# Reshaping a minibinder for a DUF6922 protein

The target was a bacterial DUF6922 domain-containing protein.

Target sequence: MKPPIPQYIRPFLWSYNVSELDLERDKKRIITNILNYGTKEATDWLFLQFTKKEIRECIEKPLPGEWNKKSLNFWSLILNAKPGNLRRTTS

Starting binder sequence: SNVDRLTRITETVKRRNKRLKRAAELFLMFIKQATDEAKAAGKNVDDSDVQERILIKALLKTMGKVSMEIAMELLAALGDVAQ

Predicted starting complex, target first:
């Protein structure tokens, strides 16, 4: 059974149509936004909703242009992940 | 270990940033508390999965004791030192 998206998550997803958001289809964007901007409640929900493997993958293959570099460094350390390159165009 | 690295990084933030000193002290305290809890539960605190749980638990407890602004500043400062 899928839990509904909690109301306290919605401010971190304001650039998306929340009513059409799908936790599996949109998981990288959800994880990325919460790790960059998340409050305690949002972050707590994130770790209940997704596996650590799924979260590590977002760090190791970061969505271009969606990460705060300091947040990526912090979460890579917490989750023992190797942060991916934030720049993927050209060289 | 990641717990040791985060402890050293947090000590650095504590020394460098008077605004974040209390938040850094709380994070250090909750790391010790979560480590002691894991030991009491018979878990191997050198295991990387256990260390991740210790750090996430400690972070979430710290975020619950400070304002959202301070919590976000702490995460940014820790990430900056971690570079």
């Amino acid at each position: 059974m899928k839990p509904p998206i909690p109301q306290y998550i919605r401010p971190f997803l304001w650039s998306y149509n929340v009513s059409e958001l799908d936790l599996e289809r949109d998981k990288k964007r959800i994880i990325t936004n919460i790790l960059n901007y998340g409050t305690k409640e949002a972050t707590d929900w994130l770790f209940l909703q997704f596996t650590k493997k799924e979260i590590r993958e977002c760090i190791e293959k970061p969505l271009p242009g969606e990460w705060n570099k300091k947040s990526l460094n912090f979460w890579s350390l917490i989750l023992n992940a190797k942060p991916g390159n934030l720049r993927r165009t050209t060289s | 270990s990641n717990v040791d690295r985060l402890t050293r990084i947090t000590e650095t933030v504590k020394r460098r940033n008077k605004r974040l000193k209390r938040a850094a002290e709380l994070f250090l305290m909750f790391i010790k508390q979560a480590t002691d809890e894991a030991k009491a539960a018979g878990k191997n605190v050198d295991d990387s999965d256990v260390q991740e749980r210790i750090l996430i638990k400690a972070l979430l407890k710290t975020m619950g004791k400070v304002s959202m602004e301070i919590a976000m500043e702490l995460l940014a400062a820790l990430g900056d030192v971690a570079q």

All structures and binding outcomes here were predicted from models of the complex, not measured.

## 1. Met68→His

Replacing Met68 with His in the binder's helix 4 improved predicted binding. Methionine had rested against target Thr39. Histidine kept that contact and added a hydrogen bond to the backbone of target Tyr37, suggesting that a polar ring suited this loop. The candidate became the parent sequence, the running best on which further replacements were made.

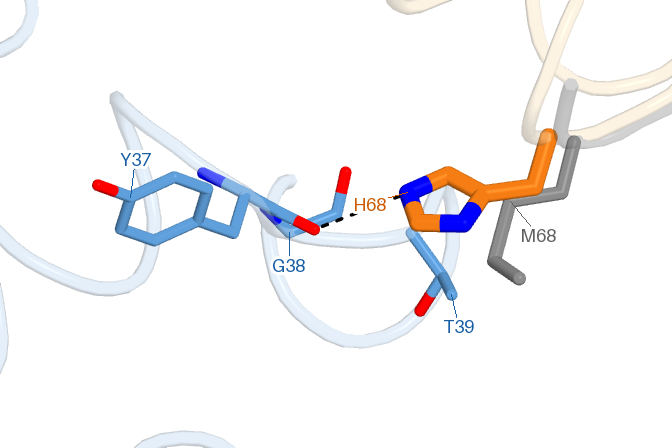
Met68→His beside target Tyr37, Gly38 and Thr39, with the old side chain gray, the new one orange and target residues blue. Each close-up shows one of several predicted models, with close polar atoms joined by dashes; the text counts only contacts that most of the models share.

## 2. Leu75→Tyr

Leu75→Tyr, also in helix 4, was predicted to weaken binding and was dropped. Leucine had touched target Phe74, while tyrosine reached both Phe74 and Trp75. The contacts did not explain the decline, though the rigid ring may have fitted awkwardly.

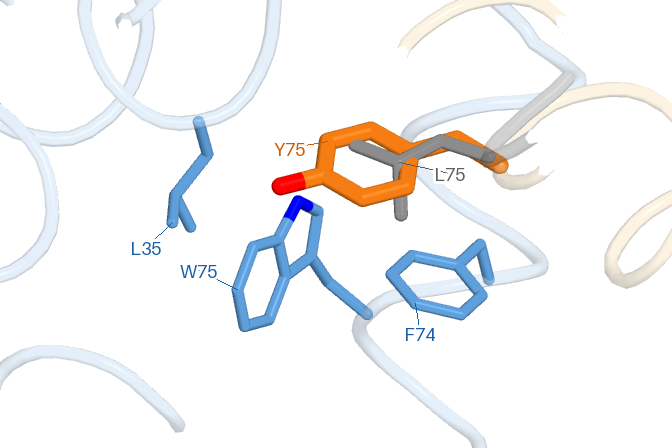
Leu75→Tyr with target Leu35, Phe74 and Trp75.

## 3. Leu59→Trp

With Leu59→Trp in helix 3, the modelled interaction got stronger. Both side chains lay against target Phe74 and Trp75, but tryptophan's broad ring probably covered this aromatic patch better. Binder Gly79 also gained a backbone hydrogen bond to target Asn73. Trp59 joined the parent sequence.

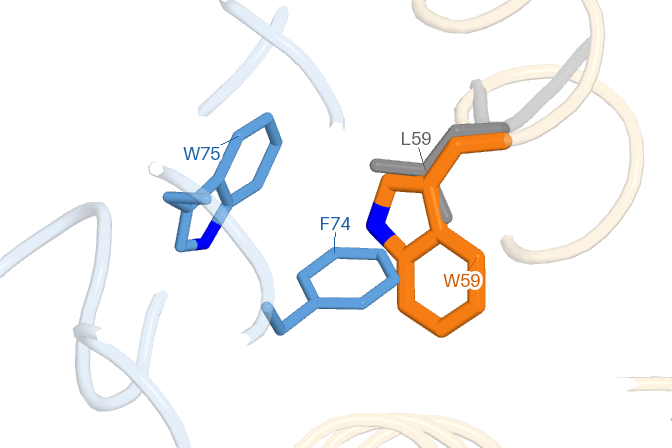
Leu59→Trp with target Phe74 and Trp75.

## 4. Leu60→Ala

Leu60→Ala in helix 3 left predicted binding essentially unchanged and was not kept. Leucine had leaned on target Thr43 and Asp44, whereas alanine only grazed Lys40 and Asp44. The lost packing apparently contributed little.

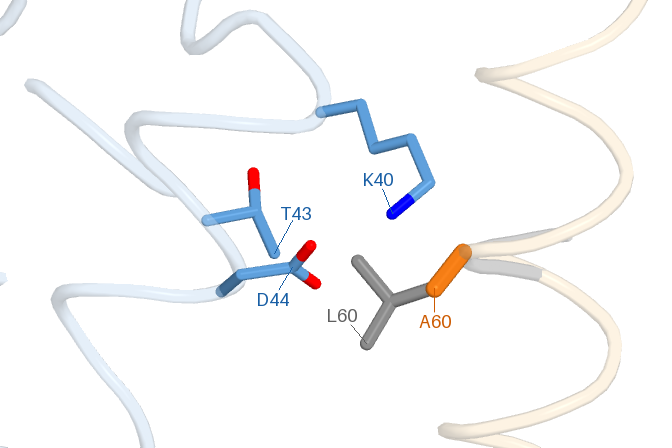
Leu60→Ala near target Lys40, Thr43 and Asp44.

## 5. Arg5→Trp, Asp49→Glu, Leu75→Tyr

Together, Arg5→Trp, Asp49→Glu and Leu75→Tyr sharply reduced predicted binding and were discarded. In helix 1, Trp5 settled against target Leu77, which arginine had only brushed. In helix 3, Glu49 stayed at the fringe of target Lys52. Tyr75 added hydrogen bonds to the target's Ser71 and Asn36 backbone, while binder Leu60 lost target Asp44. Candidate 2 made tyrosine a suspect, but the larger decline could not be assigned to one replacement.

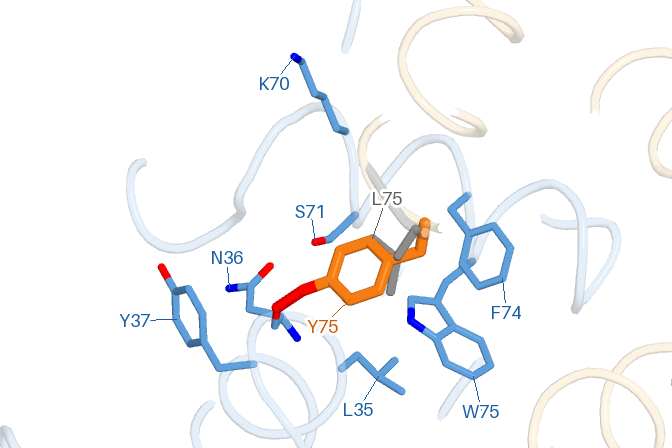
Leu75→Tyr among target residues including Asn36, Ser71 and Phe74.

## 6. Leu6→Ala, Trp59→Lys, Met72→Gln

The candidate with Leu6→Ala in helix 1, Trp59→Lys in helix 3 and Met72→Gln in helix 4 was expected to be a far weaker binder and was rejected. The old residues had met target Leu77, the Phe74–Trp75 pair and Tyr37, respectively. The new binder could not be placed reliably, leaving its contacts unknown. Putting a charge against the aromatic patch was a plausible cause, though never tested alone.

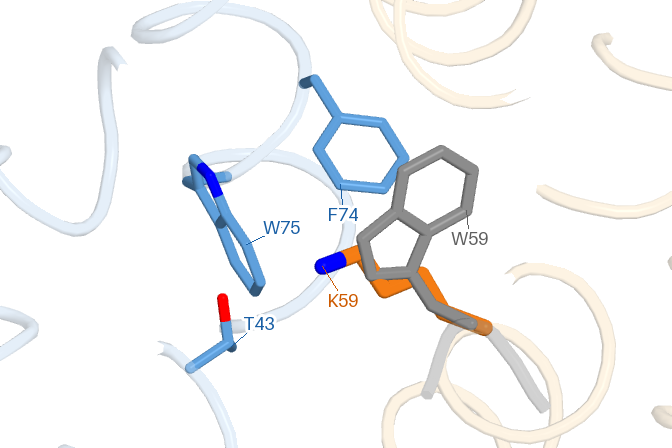
Trp59→Lys with target Thr43, Phe74 and Trp75.

## 7. Leu78→Val

Predicted binding held steady after Leu78→Val in helix 4. Valine still reached target Phe74, so a shorter hydrophobic side chain seemed sufficient. The parent sequence kept leucine.

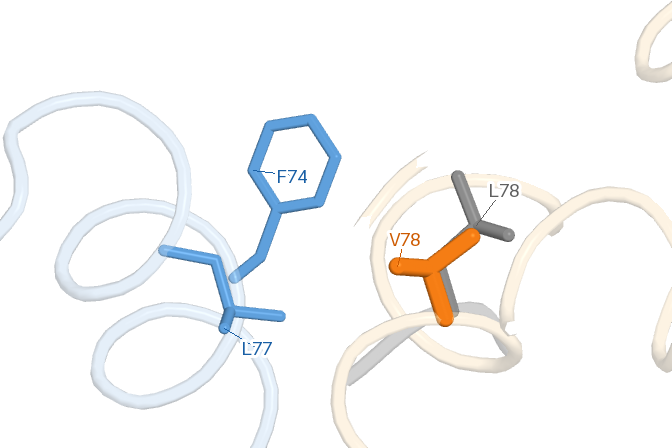
Leu78→Val beside target Phe74 and Leu77.

## 8. Glu52→Gln, Arg53→Asp, Leu75→Gln

Combining Glu52→Gln and Arg53→Asp in helix 3 with Leu75→Gln in helix 4 was predicted to strengthen binding. Gln52 gave up glutamate's salt bridges to target Lys52 and Arg56 but hydrogen-bonded to Arg56. Asp53 formed a salt bridge with target Lys52, where arginine had offered a like charge.

Gln75 preserved leucine's contact with target Phe74 and added hydrogen bonds to the target's Ser71, Trp75 and Leu35–Asn36 backbone. An amide can both donate and accept such bonds, which may have suited this partly polar site. No replacement could be credited individually, and all three entered the parent sequence.

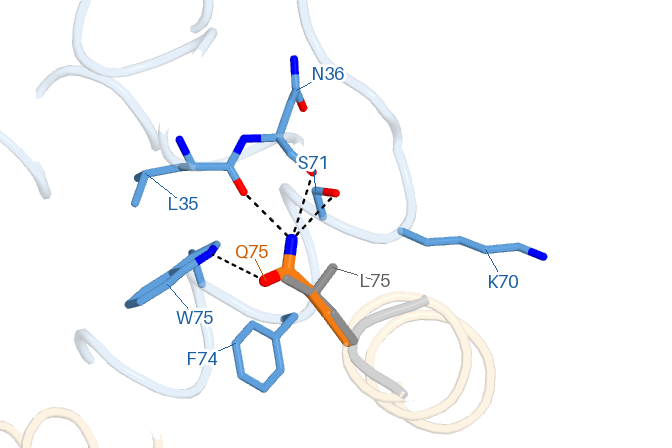
Leu75→Gln among target Leu35, Asn36, Ser71, Phe74 and Trp75.

## 9. Leu60→Lys

Leu60→Lys made no appreciable difference to predicted binding and was not adopted. Lysine retained the contacts with target Thr43 and Asp44, reached Phe47 and formed a salt bridge with Asp44. Any benefit may have been offset as binder Met63 and His68 lost packing against target Thr39 and Gly38, respectively.

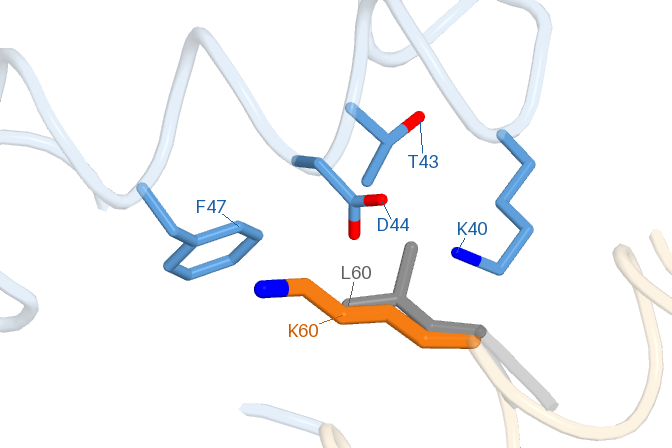
Leu60→Lys with target Lys40, Thr43, Asp44 and Phe47.

## 10. Arg5→Leu, Met72→Ile, Gln75→Met

The modelled interaction was about as strong with Arg5→Leu, Met72→Ile and Gln75→Met, so the parent sequence stood. Like their predecessors, Leu5 skimmed target Leu77 and Ile72 met target Tyr37. Met75 lost glutamine's hydrogen bonds but nestled against target Ser71, Phe74 and Trp75, hinting that flexible packing could substitute.

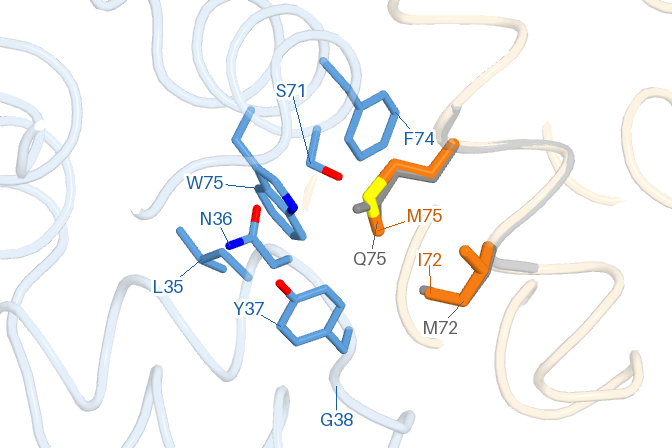
Gln75→Met and Met72→Ile with target residues including Tyr37, Ser71, Phe74 and Trp75.

## 11. Leu6→Val, Phe27→Leu, Met72→Gln

Leu6→Val, Phe27→Leu and Met72→Gln left predicted binding about level and were set aside. Val6 held target Leu77 but lost Ile78, while binder Arg5 and Ile9 gained contact with Leu77. Position 27, in helix 2, lost a marginal contact with target Ile78. Gln72 lay against target Tyr37 as methionine had.

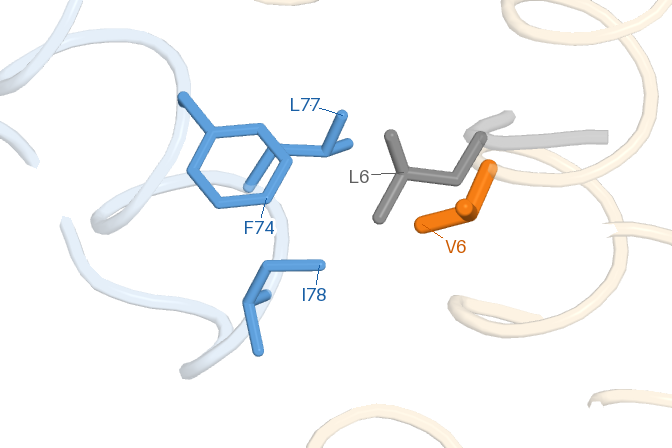
Leu6→Val near target Phe74, Leu77 and Ile78.

## 12. Asn2→Leu, Leu6→Val, Met72→Gln

A candidate carrying Asn2→Leu, Leu6→Val and Met72→Gln was expected to bind much like the parent sequence and was not retained. At the start of helix 1, Leu2 touched target Asn80 without asparagine's hydrogen bonds. Positions 6 and 72 kept their partners, while binder Gln75 lost its bonds to target Asn36 and Trp75. New packing of binder Arg5 and Ile9 against target Leu77 may have compensated.

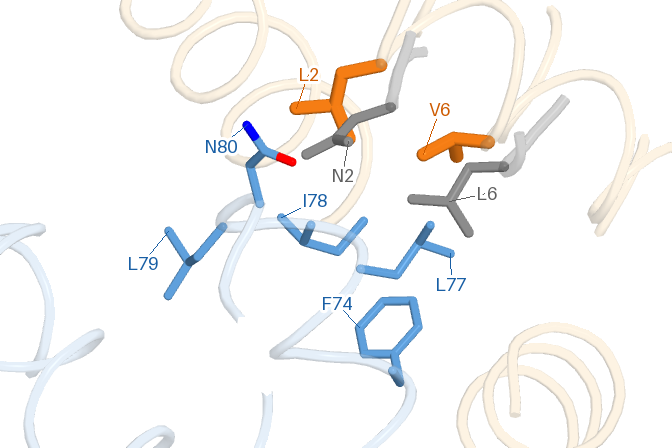
Asn2→Leu and Leu6→Val with target residues including Leu77, Ile78 and Asn80.

## 13. Leu6→Ala, Ser48→Glu, Ala76→Asp

Predicted binding was effectively unchanged by Leu6→Ala, Ser48→Glu and Ala76→Asp, and none was kept. Ala6 lost target Ile78, while Glu48 in helix 3 preserved serine's hydrogen bond to target Asn80. In helix 4, Asp76 gained hydrogen bonds to target Tyr37 and Asn68, but binder Asp80 lost its salt bridge to target Lys70. With Ala6 tolerated here and Gln72 earlier, Trp59→Lys became the likeliest cause of candidate 6's decline.

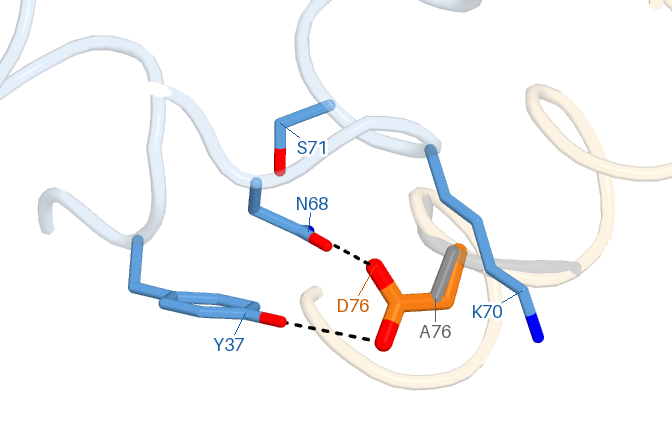
Ala76→Asp with target Tyr37, Asn68, Lys70 and Ser71.

## 14. Gln52→Trp

Gln52→Trp weakened the modelled interaction and was dropped. Tryptophan lay across target Lys52, Arg56 and Leu79 but lacked glutamine's hydrogen bond to Arg56. Binder Ser48 and Asp49 also lost their polar links to target Asn80 and Lys52, respectively, suggesting that the bulky ring disrupted the surrounding network.

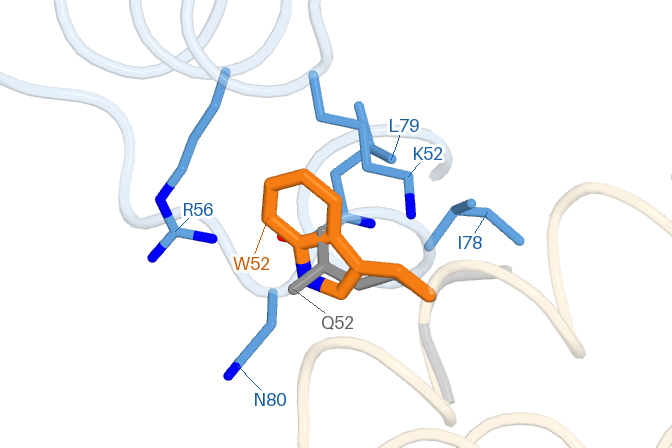
Gln52→Trp among target Lys52, Arg56, Leu79 and Asn80.

## 15. Leu78→Ile

Leu78→Ile had little effect on predicted binding, and leucine stayed. Isoleucine met target Phe74 just as leucine and valine had, so the exact branching seemed unimportant.

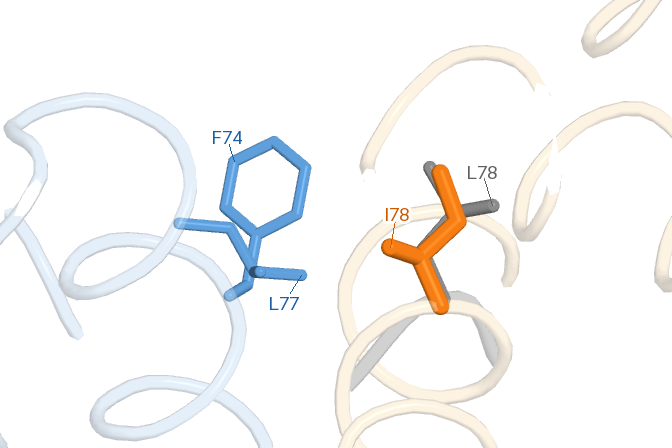
Leu78→Ile beside target Phe74 and Leu77.

## 16. Asp49→Glu, Met63→Pro, Met72→Trp

Asp49→Glu, Met63→Pro and Met72→Trp reduced predicted binding and were rejected. Glu49 added a salt bridge to target Arg56, and Trp72 stayed on target Tyr37. However, Pro63 lost target Thr39, and binder His68 lost its hydrogen bonds to the target's Tyr37–Gly38 backbone. Proline may have distorted helix 3, or tryptophan may have crowded the target loop.

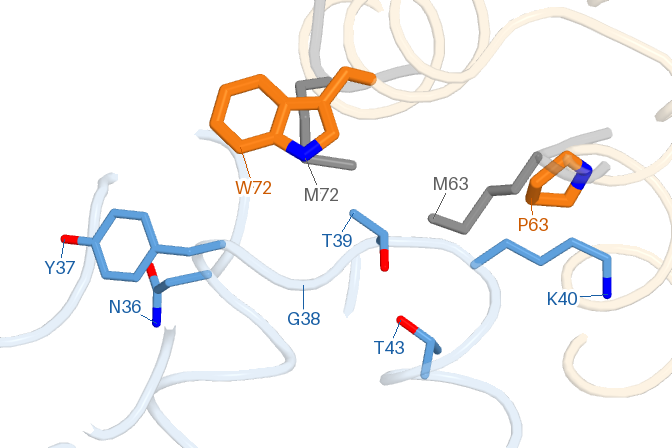
Met72→Trp and Met63→Pro with target residues including Tyr37, Gly38, Thr39 and Lys40.

## 17. Ser48→Glu, Gln75→Lys, Ala76→Asp

With Ser48→Glu, Gln75→Lys and Ala76→Asp, expected binding remained similar, and the parent sequence stood. Positions 48 and 76 kept their respective target partners, Asn80 and Lys70. Lys75 preserved glutamine's hydrogen bonds to target Asn36 and Ser71, though not those to Leu35 and Trp75. A slender, flexible side chain again appeared to fit.

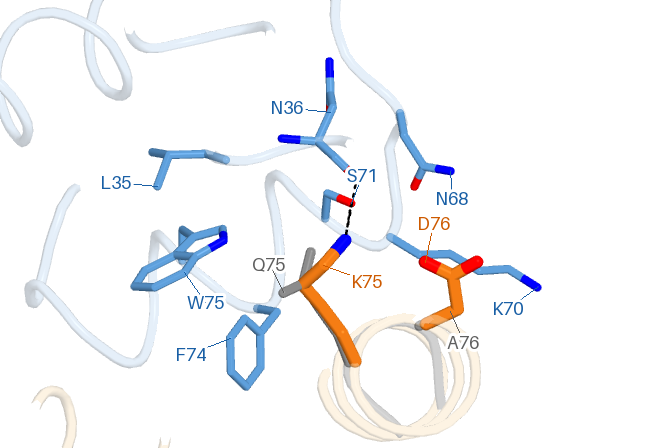
Gln75→Lys and Ala76→Asp with target residues including Asn36, Lys70, Ser71 and Phe74.

## 18. Leu60→Ile

Leu60→Ile was predicted to be roughly neutral for binding and was not carried forward. Both isomers touched target Lys40, Thr43 and Asp44. Alongside alanine and lysine, this pointed to a permissive position.

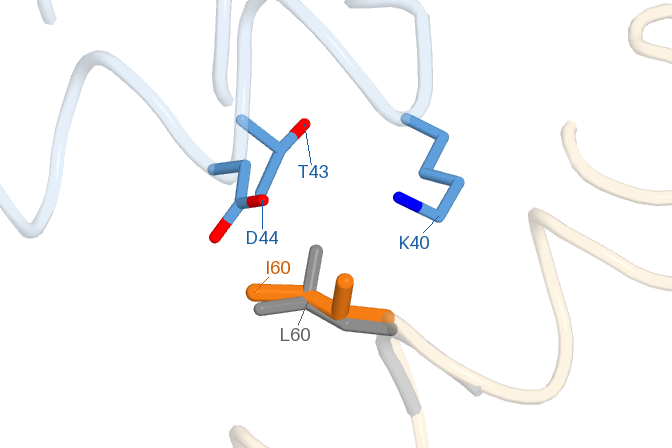
Leu60→Ile near target Lys40, Thr43 and Asp44.

## 19. Asn2→Gln

After Asn2→Gln, predicted binding was about the same, so asparagine remained. Glutamine still touched target Asn80 but traded hydrogen bonds with that residue and the Leu77 backbone for a bond to the target's Ile78 backbone, apparently an even exchange.

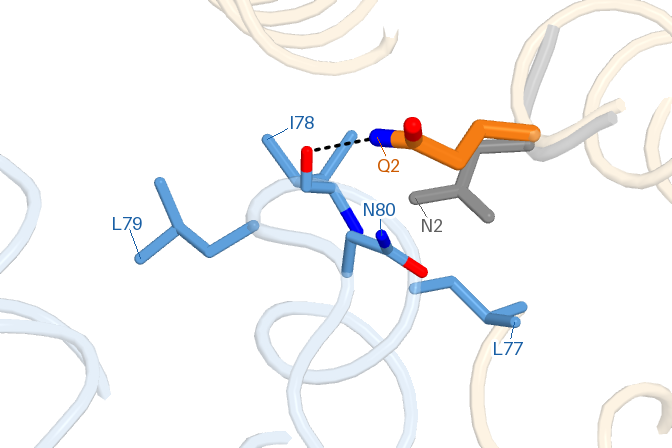
Asn2→Gln with target Leu77, Ile78, Leu79 and Asn80.

## What this target wants from a binder

Candidate 8 was the best overall and was expected to be a far stronger binder than the start. It carried Glu52→Gln, Arg53→Asp, Leu59→Trp, Met68→His and Leu75→Gln.

Final binder sequence: SNVDRLTRITETVKRRNKRLKRAAELFLMFIKQATDEAKAAGKNVDDSDVQQDILIKAWLKTMGKVSHEIAMELQAALGDVAQ

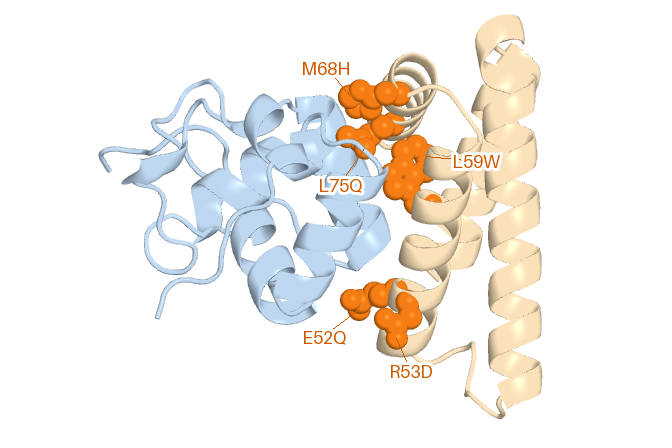
The final complex, with the target pale blue, the binder pale orange and side chains that differ from the start as orange spheres.

The predictions favored a large aromatic at binder position 59, against target Phe74 and Trp75, and a histidine at 68, hydrogen-bonded to the target's Tyr37–Gly38 backbone. Each was supported by a single replacement. Facing target Lys52 and Arg56, they favored a polar, acidic group of binder Asp49, Gln52 and Asp53, although the individual contributions were not separated. At binder position 75, they favored a flexible side chain: glutamine, with methionine or lysine comparable in combinations.

The supporting binder positions were more forgiving. Leucine, valine and isoleucine all served at 78, position 60 accepted small, branched or positively charged residues, and 2 and 6 tolerated several alternatives.

The predictions argued against tyrosine at binder position 75 and tryptophan at 52. Less directly, they warned against lysine at 59 and against combining proline at 63 with tryptophan at 72. Extra hydrogen bonds or salt bridges did not reliably improve predicted binding, particularly when existing contacts were lost along the way.